# Fitting a nanobody to a Halomonas oxidoreductase domain

The surface this nanobody covers is built mostly from loops. It offers a pair of tryptophans, a tyrosine, a leucine and a methionine to pack against, with an aspartate and two arginines adding charge. It belongs to our target, an oxidoreductase molybdopterin-binding domain-containing protein from Halomonas.

Target sequence: MAATVLRRYMRSYPWRSWVLGVGLGVLLTPTTSMAETLRLIDGDDTKAISVDQLRQQSNHQFDLFDPYQGESVTMRGMPFKDFLTRHFGRVPTTLSFTAWDGYQVTLDGWEDANWYLVTIEDDQPLTLRSRGPVRLVERDYANRDVNNLREFNNWIWMIRSIEAVGSS

Starting nanobody: QVQLQESGGGLVQAGGSLRLSCAASGNTDDIFYLGWYRQAPGKEREFVAGIRFGGTNYADSVKGRFTISRDNAKNTVYLQMNSLKPEDTAVYYCAAFTEDKVELYWGQGTQVTVSS

Folding the sequences together gives this model.
Amino acid sequence: MAATVLRRYMRSYPWRSWVLGVGLGVLLTPTTSMAETLRLIDGDDTKAISVDQLRQQSNHQFDLFDPYQGESVTMRGMPFKDFLTRHFGRVPTTLSFTAWDGYQVTLDGWEDANWYLVTIEDDQPLTLRSRGPVRLVERDYANRDVNNLREFNNWIWMIRSIEAVGSS
Amino acid sequence: QVQLQESGGGLVQAGGSLRLSCAASGNTDDIFYLGWYRQAPGKEREFVAGIRFGGTNYADSVKGRFTISRDNAKNTVYLQMNSLKPEDTAVYYCAAFTEDKVELYWGQGTQVTVSS
């Protein structure tokens, strides 16, 4: 299992800053955020989907008590199973996720319709600071103890990439 | 701007323990993520542990042996490393996300050497 996920990734932007010159030599450098894309990897195929596109496709809204925030949150996203079918042409059995902090996890179970990609919470786009820009959550977790965060270990924050592992 | 300084590294025999510290200075109110990474000779830098938003995450190779914790009053994050193995030998780096950019701020690193 490789901890290195960058072999086939295209160059991250921002590697350039935009400059606005003023008479005092002050330069304003717009930052192109790498968090503006979600990368999908399927064998040798790699593509990047803009987070703005994902937000526009986030047509499902639901209220959920978020165990990690300790409060109810109005979430907006899309069914993960539909997302996988659209972008991978199937529902891969096994996916490897990489977060922006380098955390990596490999998980199964994606035929379960409970999984949602979430891009908006309380009418605000998610950012790295707010566990985004893309989260994976379960819409219905039944009788799990919301005070026992280990029961929610498979929720994923700050998603950078999703890779189909060993499936065709 | 944020600056990170690691300390607590050293030489320890296998099975021993070390506690690493990372002191943050500068605009520390903007920090929303702190993590530990390591780079062994001839290997790429890898994630070890992170603390974020009510949760902690660990690389599988250290789960159960390492514990990350944070003292917000001191702007300091700790890595308690127990049951150390020679495979844990590496330079350990502290890293942070802040609100003002998407790249991690990195510390300078502290060497941990575990002898068998």

Residues are numbered sequentially along each chain, without an antibody numbering scheme. Each mutant is made from the working design, the best so far, and compared with it. All structures and binding changes are computed predictions, unconfirmed by measurement.

## The loops around target Arg129 and Asp101

Binder Phe32, in CDR1, rests against target Leu128 and Arg129. Does Phe32→Ile leave binding increased, decreased or unchanged?

Result: Predicted binding is greatly decreased. The mutant cannot be placed reliably on the target. A branched side chain may be a poor substitute for a flat ring here.

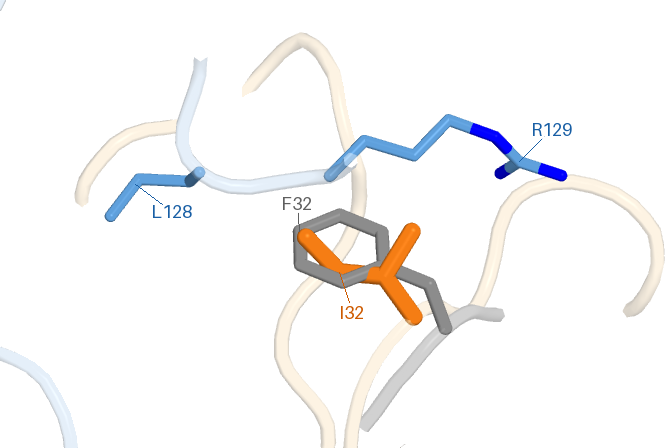
Phe32→Ile overlaid near target Leu128 and Arg129, with the old side chain gray, the new one orange and target residues blue. The close-ups each come from a single predicted structure, whose polar contacts are dashed; a bond that most other predictions lack is treated as absent in the text.

In the binder's CDR3, Glu99 forms a salt bridge with target Arg129, while Val102 grazes target Ser33, Met34 and Leu128. Would ordering Glu99→Ala + Val102→Ser give us a better binder?

Result: No, a much worse one is predicted, with no dependable pose. Losing the charge pair is a plausible cause, though the two mutations cannot be separated.

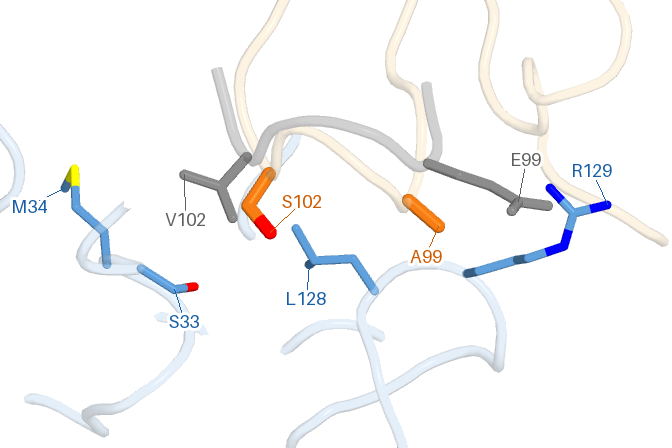
Glu99→Ala + Val102→Ser overlaid near target Ser33, Met34, Leu128 and Arg129.

Binder Phe53, in CDR2, lies against target Arg129, Arg131 and Trp157. Does Phe53→Ala compromise binding?

Result: Yes, predicted binding is severely compromised, and the placement becomes uncertain. With its present neighbors, the ring may supply packing that nothing else replaces.

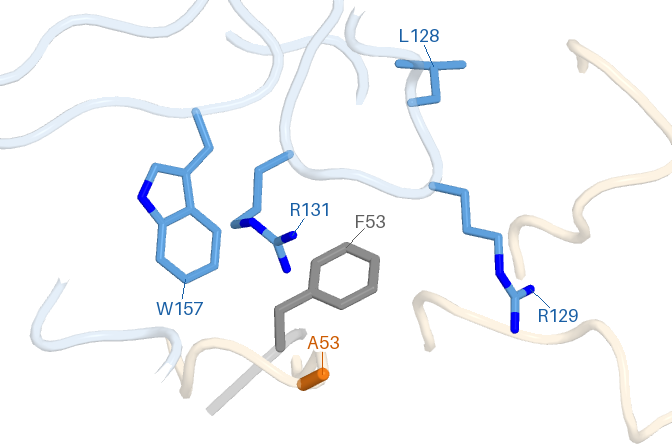
Phe53→Ala overlaid near target Leu128, Arg129, Arg131 and Trp157.

Binder Tyr33 sits against target Asp101, and binder Phe53 still meets the arginines and Trp157 of the target. Does Tyr33→Phe + Phe53→Met raise binding, lower it or leave it alone?

Result: Computed binding drops sharply. No trustworthy structure emerges, and either the missing hydroxyl or the exchange of a ring for a flexible chain could be responsible.

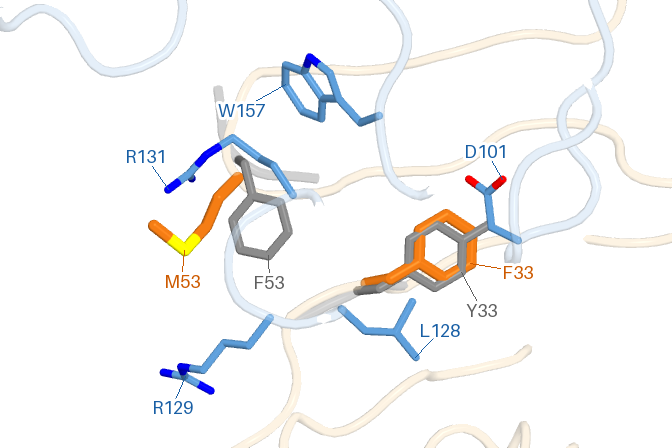
Tyr33→Phe + Phe53→Met overlaid near target Asp101, Arg129, Arg131 and Trp157.

Would Tyr33→Trp alone, enlarging the binder ring that meets target Asp101, make a better binder?

Result: No, it is predicted to be far worse. Its contacts are unresolved, but the bulkier indole may not fit beside the aspartate.

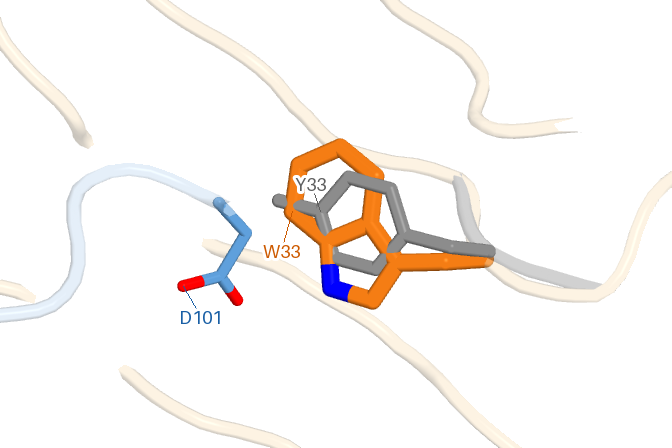
Tyr33→Trp overlaid near target Asp101.

## The rim and its aromatic neighbors

Binder Asp30 only brushes target Arg129. Does Asp30→Ser compromise binding?

Result: No, predicted binding is about the same, and the working design stays. The nanobody shifts, and serine makes no lasting target contact, suggesting that this carboxylate contributes little.

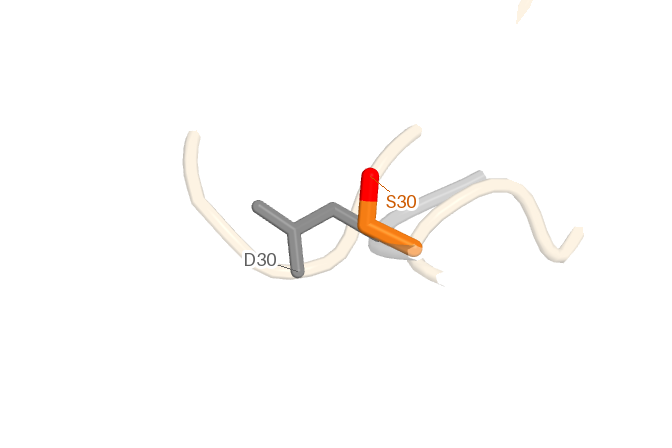
Asp30→Ser, with no target residue close enough to draw.

Binder Asn57, in CDR2, leans on target Tyr103. Is binding increased, decreased or unchanged by Asn57→Val?

Result: Decreased, in the prediction, and the binding geometry is unclear. The asparagine amide may suit the tyrosine better than a branched hydrocarbon does.

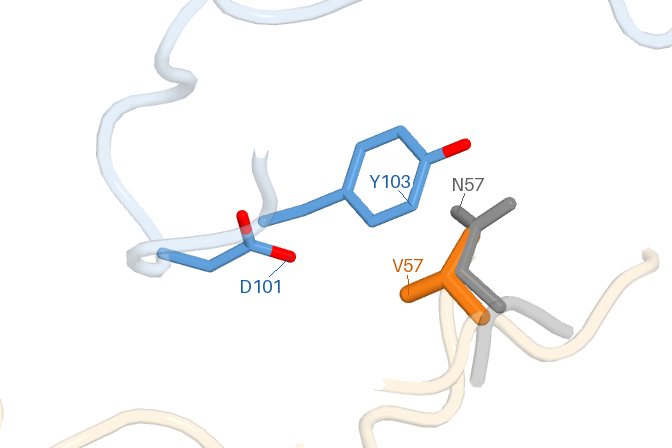
Asn57→Val beside target Asp101 and Tyr103.

Binder Phe53 contacts target Arg129, Arg131 and Trp157, while binder Val102 skims target Ser33, Met34 and Leu128. Would ordering Phe53→Tyr + Val102→Phe improve on what we have?

Result: No, expect a far worse binder. Both mutations add bulk, so crowding is possible, but there is no reliable pose to show it.

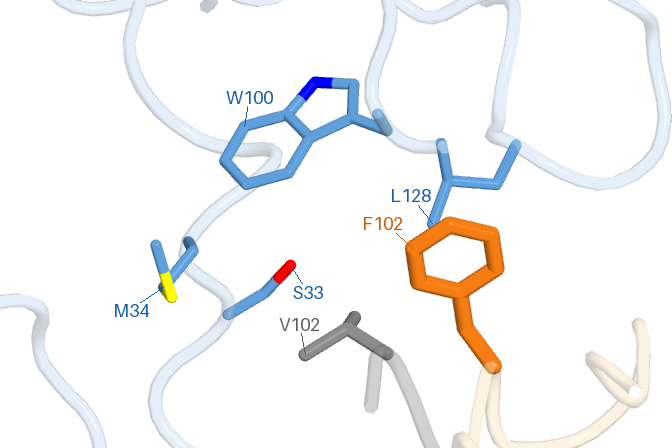
Val102→Phe overlaid near target Ser33, Met34, Trp100 and Leu128.

Back in CDR1, binder Asp30 lightly touches target Arg129, and binder Phe32 covers that arginine and target Leu128. Does Asp30→Gly + Phe32→Ile weaken binding?

Result: Yes, modelled binding falls steeply, and no clear complex forms. Phe32→Ile does similar damage alone, so the glycine need not be at fault.

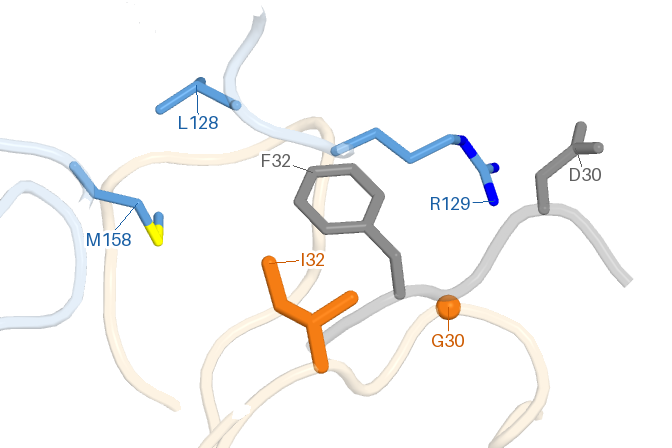
Asp30→Gly + Phe32→Ile with target Leu128, Arg129 and Met158.

## CDR3 and the patch around target Trp100

Binder Phe97 nestles against target Trp100, Asp101 and Met158. Does Phe97→Tyr move binding up, down or not at all?

Result: Predicted binding goes down, and the pose is in doubt. The only addition is a hydroxyl, which may be costly to bury among largely nonpolar neighbors.

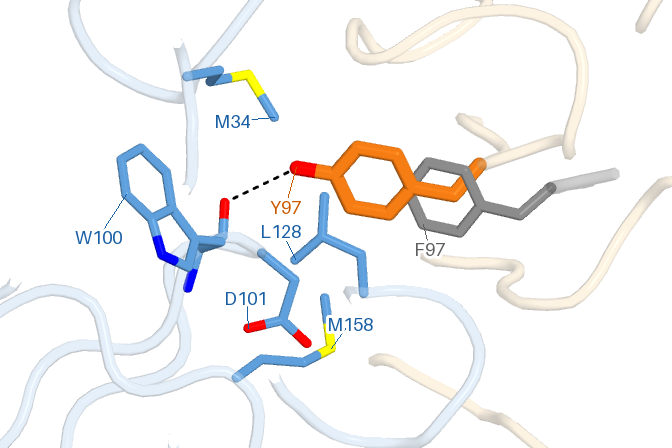
Phe97→Tyr among target Met34, Trp100, Asp101, Leu128 and Met158.

Binder Glu103 has no consistent partner on the target. Would Glu103→Leu give us a better binder?

Result: No, the prediction is much worse, with no settled placement. The contacts do not explain this loss.

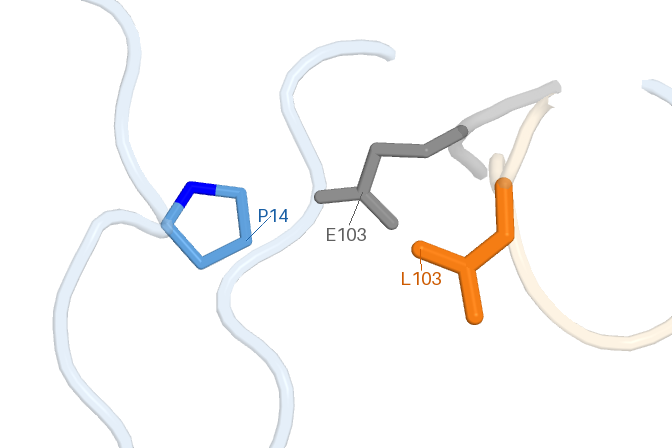
Glu103→Leu overlaid near target Pro14.

## The charge pairs at target Asp101 and Arg129

The working design is still the starting nanobody. Its Arg52, in CDR2, forms a salt bridge with target Asp101 and lies along target Trp157 and Met158. Does Arg52→Phe compromise binding?

Result: It doesn't; predicted binding strengthens, and this becomes the working design. Binder Phe52 packs against target Arg131 and Trp157, while binder Phe53 loses its packing with target Arg129. A neutral ring may suit a tryptophan and arginine patch well enough to outweigh the lost salt bridge.

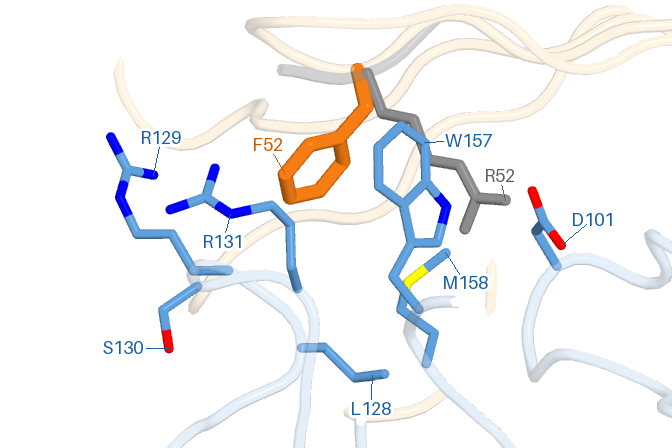
Arg52→Phe among target Asp101, Arg129, Arg131, Trp157 and Met158.

Binder Asp29 makes no stable target contact, whereas binder Glu99 packs and pairs with target Arg129. Is binding increased, decreased or unchanged by Asp29→Phe + Glu99→Asp?

Result: Predicted binding is increased, and both mutations carry forward. On the binder, Asp99 keeps the salt bridge, Phe29 grazes the same arginine, and Asp30 gains a backbone hydrogen bond to it. The loops may fit more closely around target Arg129, but neither mutation can claim the credit alone.

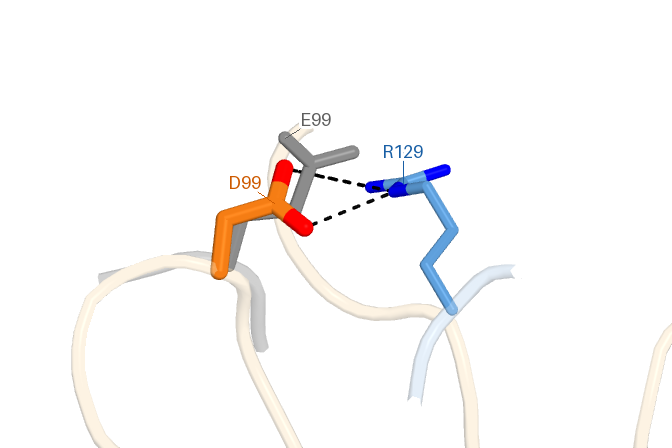
Glu99→Asp beside target Arg129.

## From target Tyr103 across to Leu128

Binder Asn57 still rests on target Tyr103. Would ordering Asn57→Ser get us a better binder?

Result: No, a far worse one is predicted. Serine also packs against the tyrosine, so the contacts alone do not account for the drop. Together with the valine mutant, this suggests that asparagine's particular shape and polarity matter.

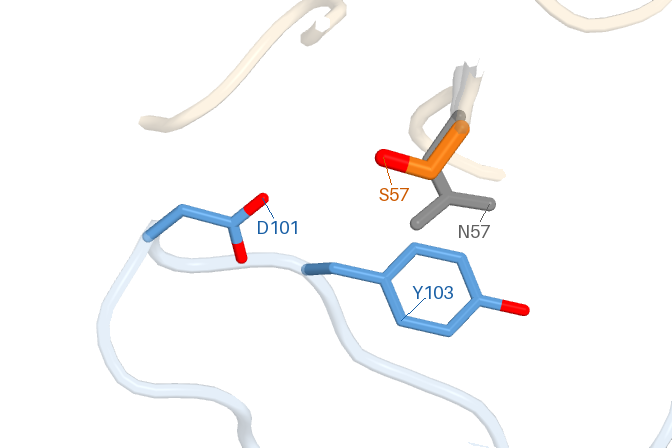
Asn57→Ser beside target Asp101 and Tyr103.

Binder Phe32 contacts target Leu128 and Arg129, and binder Asp99 pairs with that arginine. Does Phe32→Trp + Asp99→Gln compromise binding?

Result: Yes, computed binding suffers badly, leaving no credible pose. The larger ring may crowd the site, and neutral glutamine cannot form a salt bridge. Either could explain the loss.

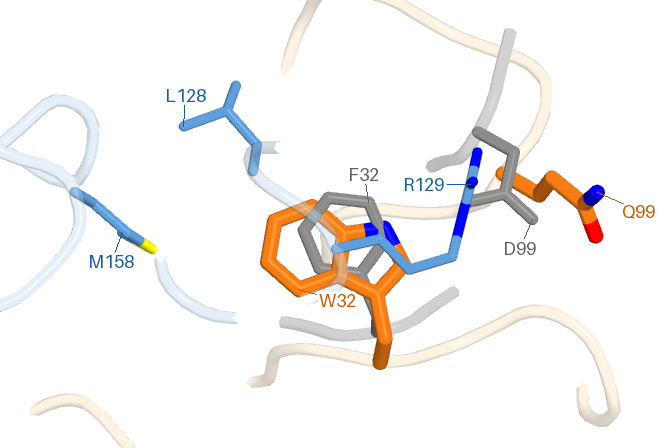
Phe32→Trp + Asp99→Gln with target Leu128, Arg129 and Met158.

Binder Gly55 just reaches target Trp157, while binder Phe97 now packs against target Trp100, Asp101, Leu128 and Met158. Does Gly55→Asn + Phe97→Glu increase binding, decrease it or leave it unchanged?

Result: A large decrease is predicted, and the new contacts cannot be assigned. Glutamate removes the ring and would put a negative charge near target Asp101, a likely penalty, though replacing the glycine may also matter.

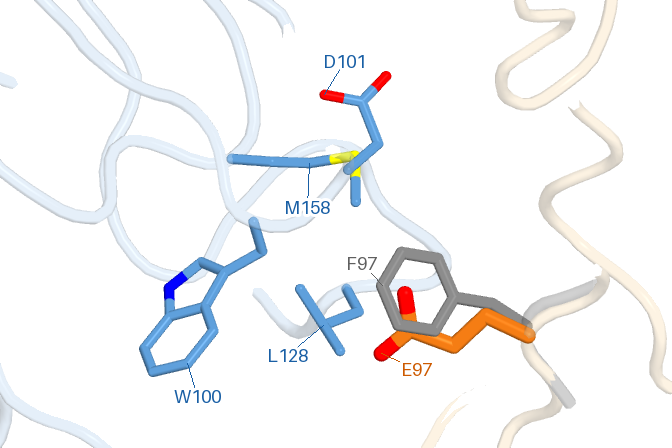
Phe97→Glu overlaid near target Trp100, Asp101, Leu128 and Met158.

## The CDR2 and CDR3 flanks

In the working design, binder Phe53 now makes a backbone hydrogen bond with target Arg131. Would Phe53→Gly give us a better binder?

Result: Yes, a far better one is predicted, and it becomes the working design. The nanobody shifts, its Gly53 only brushes target Arg131, and its Tyr33 gains packing against target Met158.

Alanine at this position fares very poorly, but in the starting sequence. With binder Phe52 now covering target Trp157, the neighboring ring may be dispensable, and glycine's backbone freedom may let the loop settle as alanine cannot. These mutants do not distinguish the two explanations.

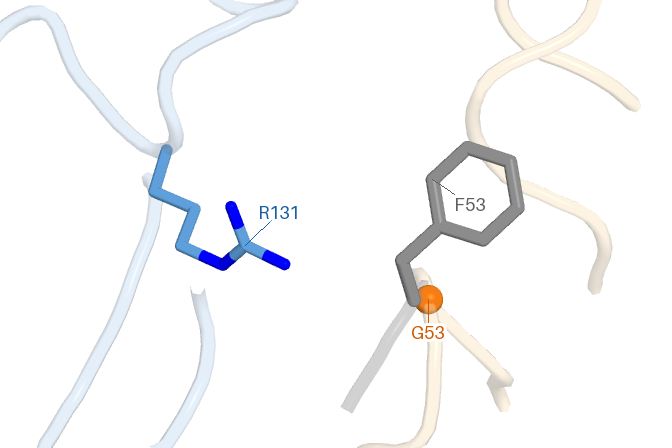
Phe53→Gly near target Arg131, with the old binder laid onto the new pose.

Binder Leu104, in CDR3, has no persistent contact with the target. Does Leu104→Ile compromise binding?

Result: Yes, predicted binding is much weaker, so leucine stays. The nanobody adopts a different pose, in which Ile104 makes a backbone-to-backbone hydrogen bond with target Ser33 and packs against target Trp100 and Leu128. These local gains may come at the expense of the overall fit.

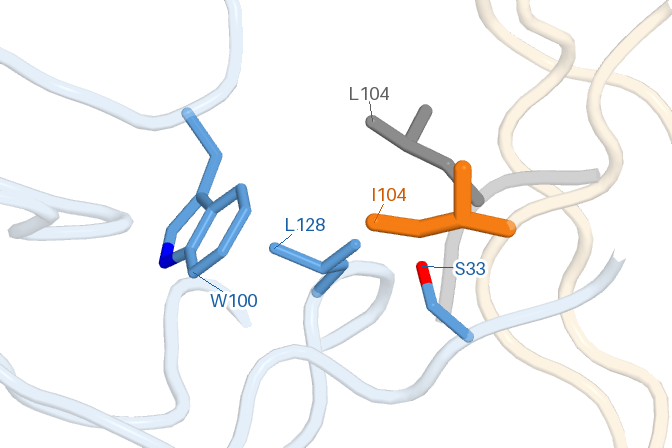
Leu104→Ile near target Ser33, Trp100 and Leu128, with the old binder laid onto the new pose.

## The whole interface

The best design carries Asp29→Phe + Arg52→Phe + Phe53→Gly + Glu99→Asp. It is predicted to bind far better than the starting nanobody, and its interface is modelled with confidence.

Final nanobody: QVQLQESGGGLVQAGGSLRLSCAASGNTFDIFYLGWYRQAPGKEREFVAGIFGGGTNYADSVKGRFTISRDNAKNTVYLQMNSLKPEDTAVYYCAAFTDDKVELYWGQGTQVTVSS

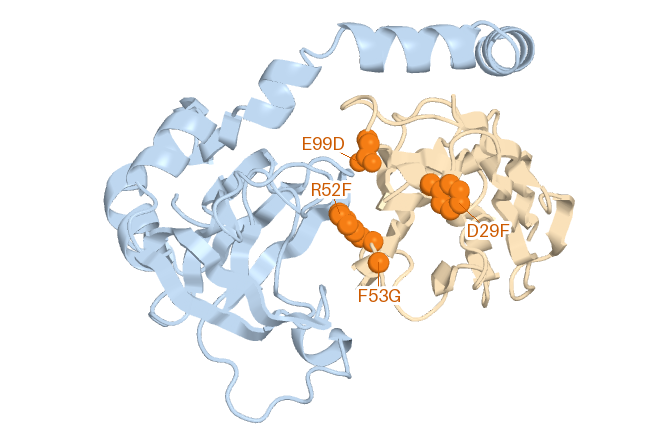
The final complex, with the target pale blue, the binder pale orange and side chains that differ from the start as orange spheres.

The predictions favor a binder with an aromatic core. Phe32 covers target Leu128, Arg129 and Met158; Phe52 covers target Arg129, Arg131, Trp157 and Met158; and Phe97 covers target Trp100, Asp101, Leu128 and Met158. With phenylalanine at binder position 52, glycine is favored over a second ring at 53.

Polar partners complete the fit. Target Asp101 takes hydrogen bonds from binder Tyr33 and, through its backbone, from framework Tyr37, with framework Phe47 packed alongside. Target Arg129 pairs with an acidic side chain at binder position 99, although that position is never mutated alone. Against target Tyr103, binder Asn57 is preferred to valine or serine.

The predictions argue against isoleucine at binder position 32, tryptophan at 33 and even an added hydroxyl at 97. They also warn against treating residues with little contact as free to change: binder Asp30 tolerates serine, but Glu103→Leu and Leu104→Ile each carry a large predicted cost.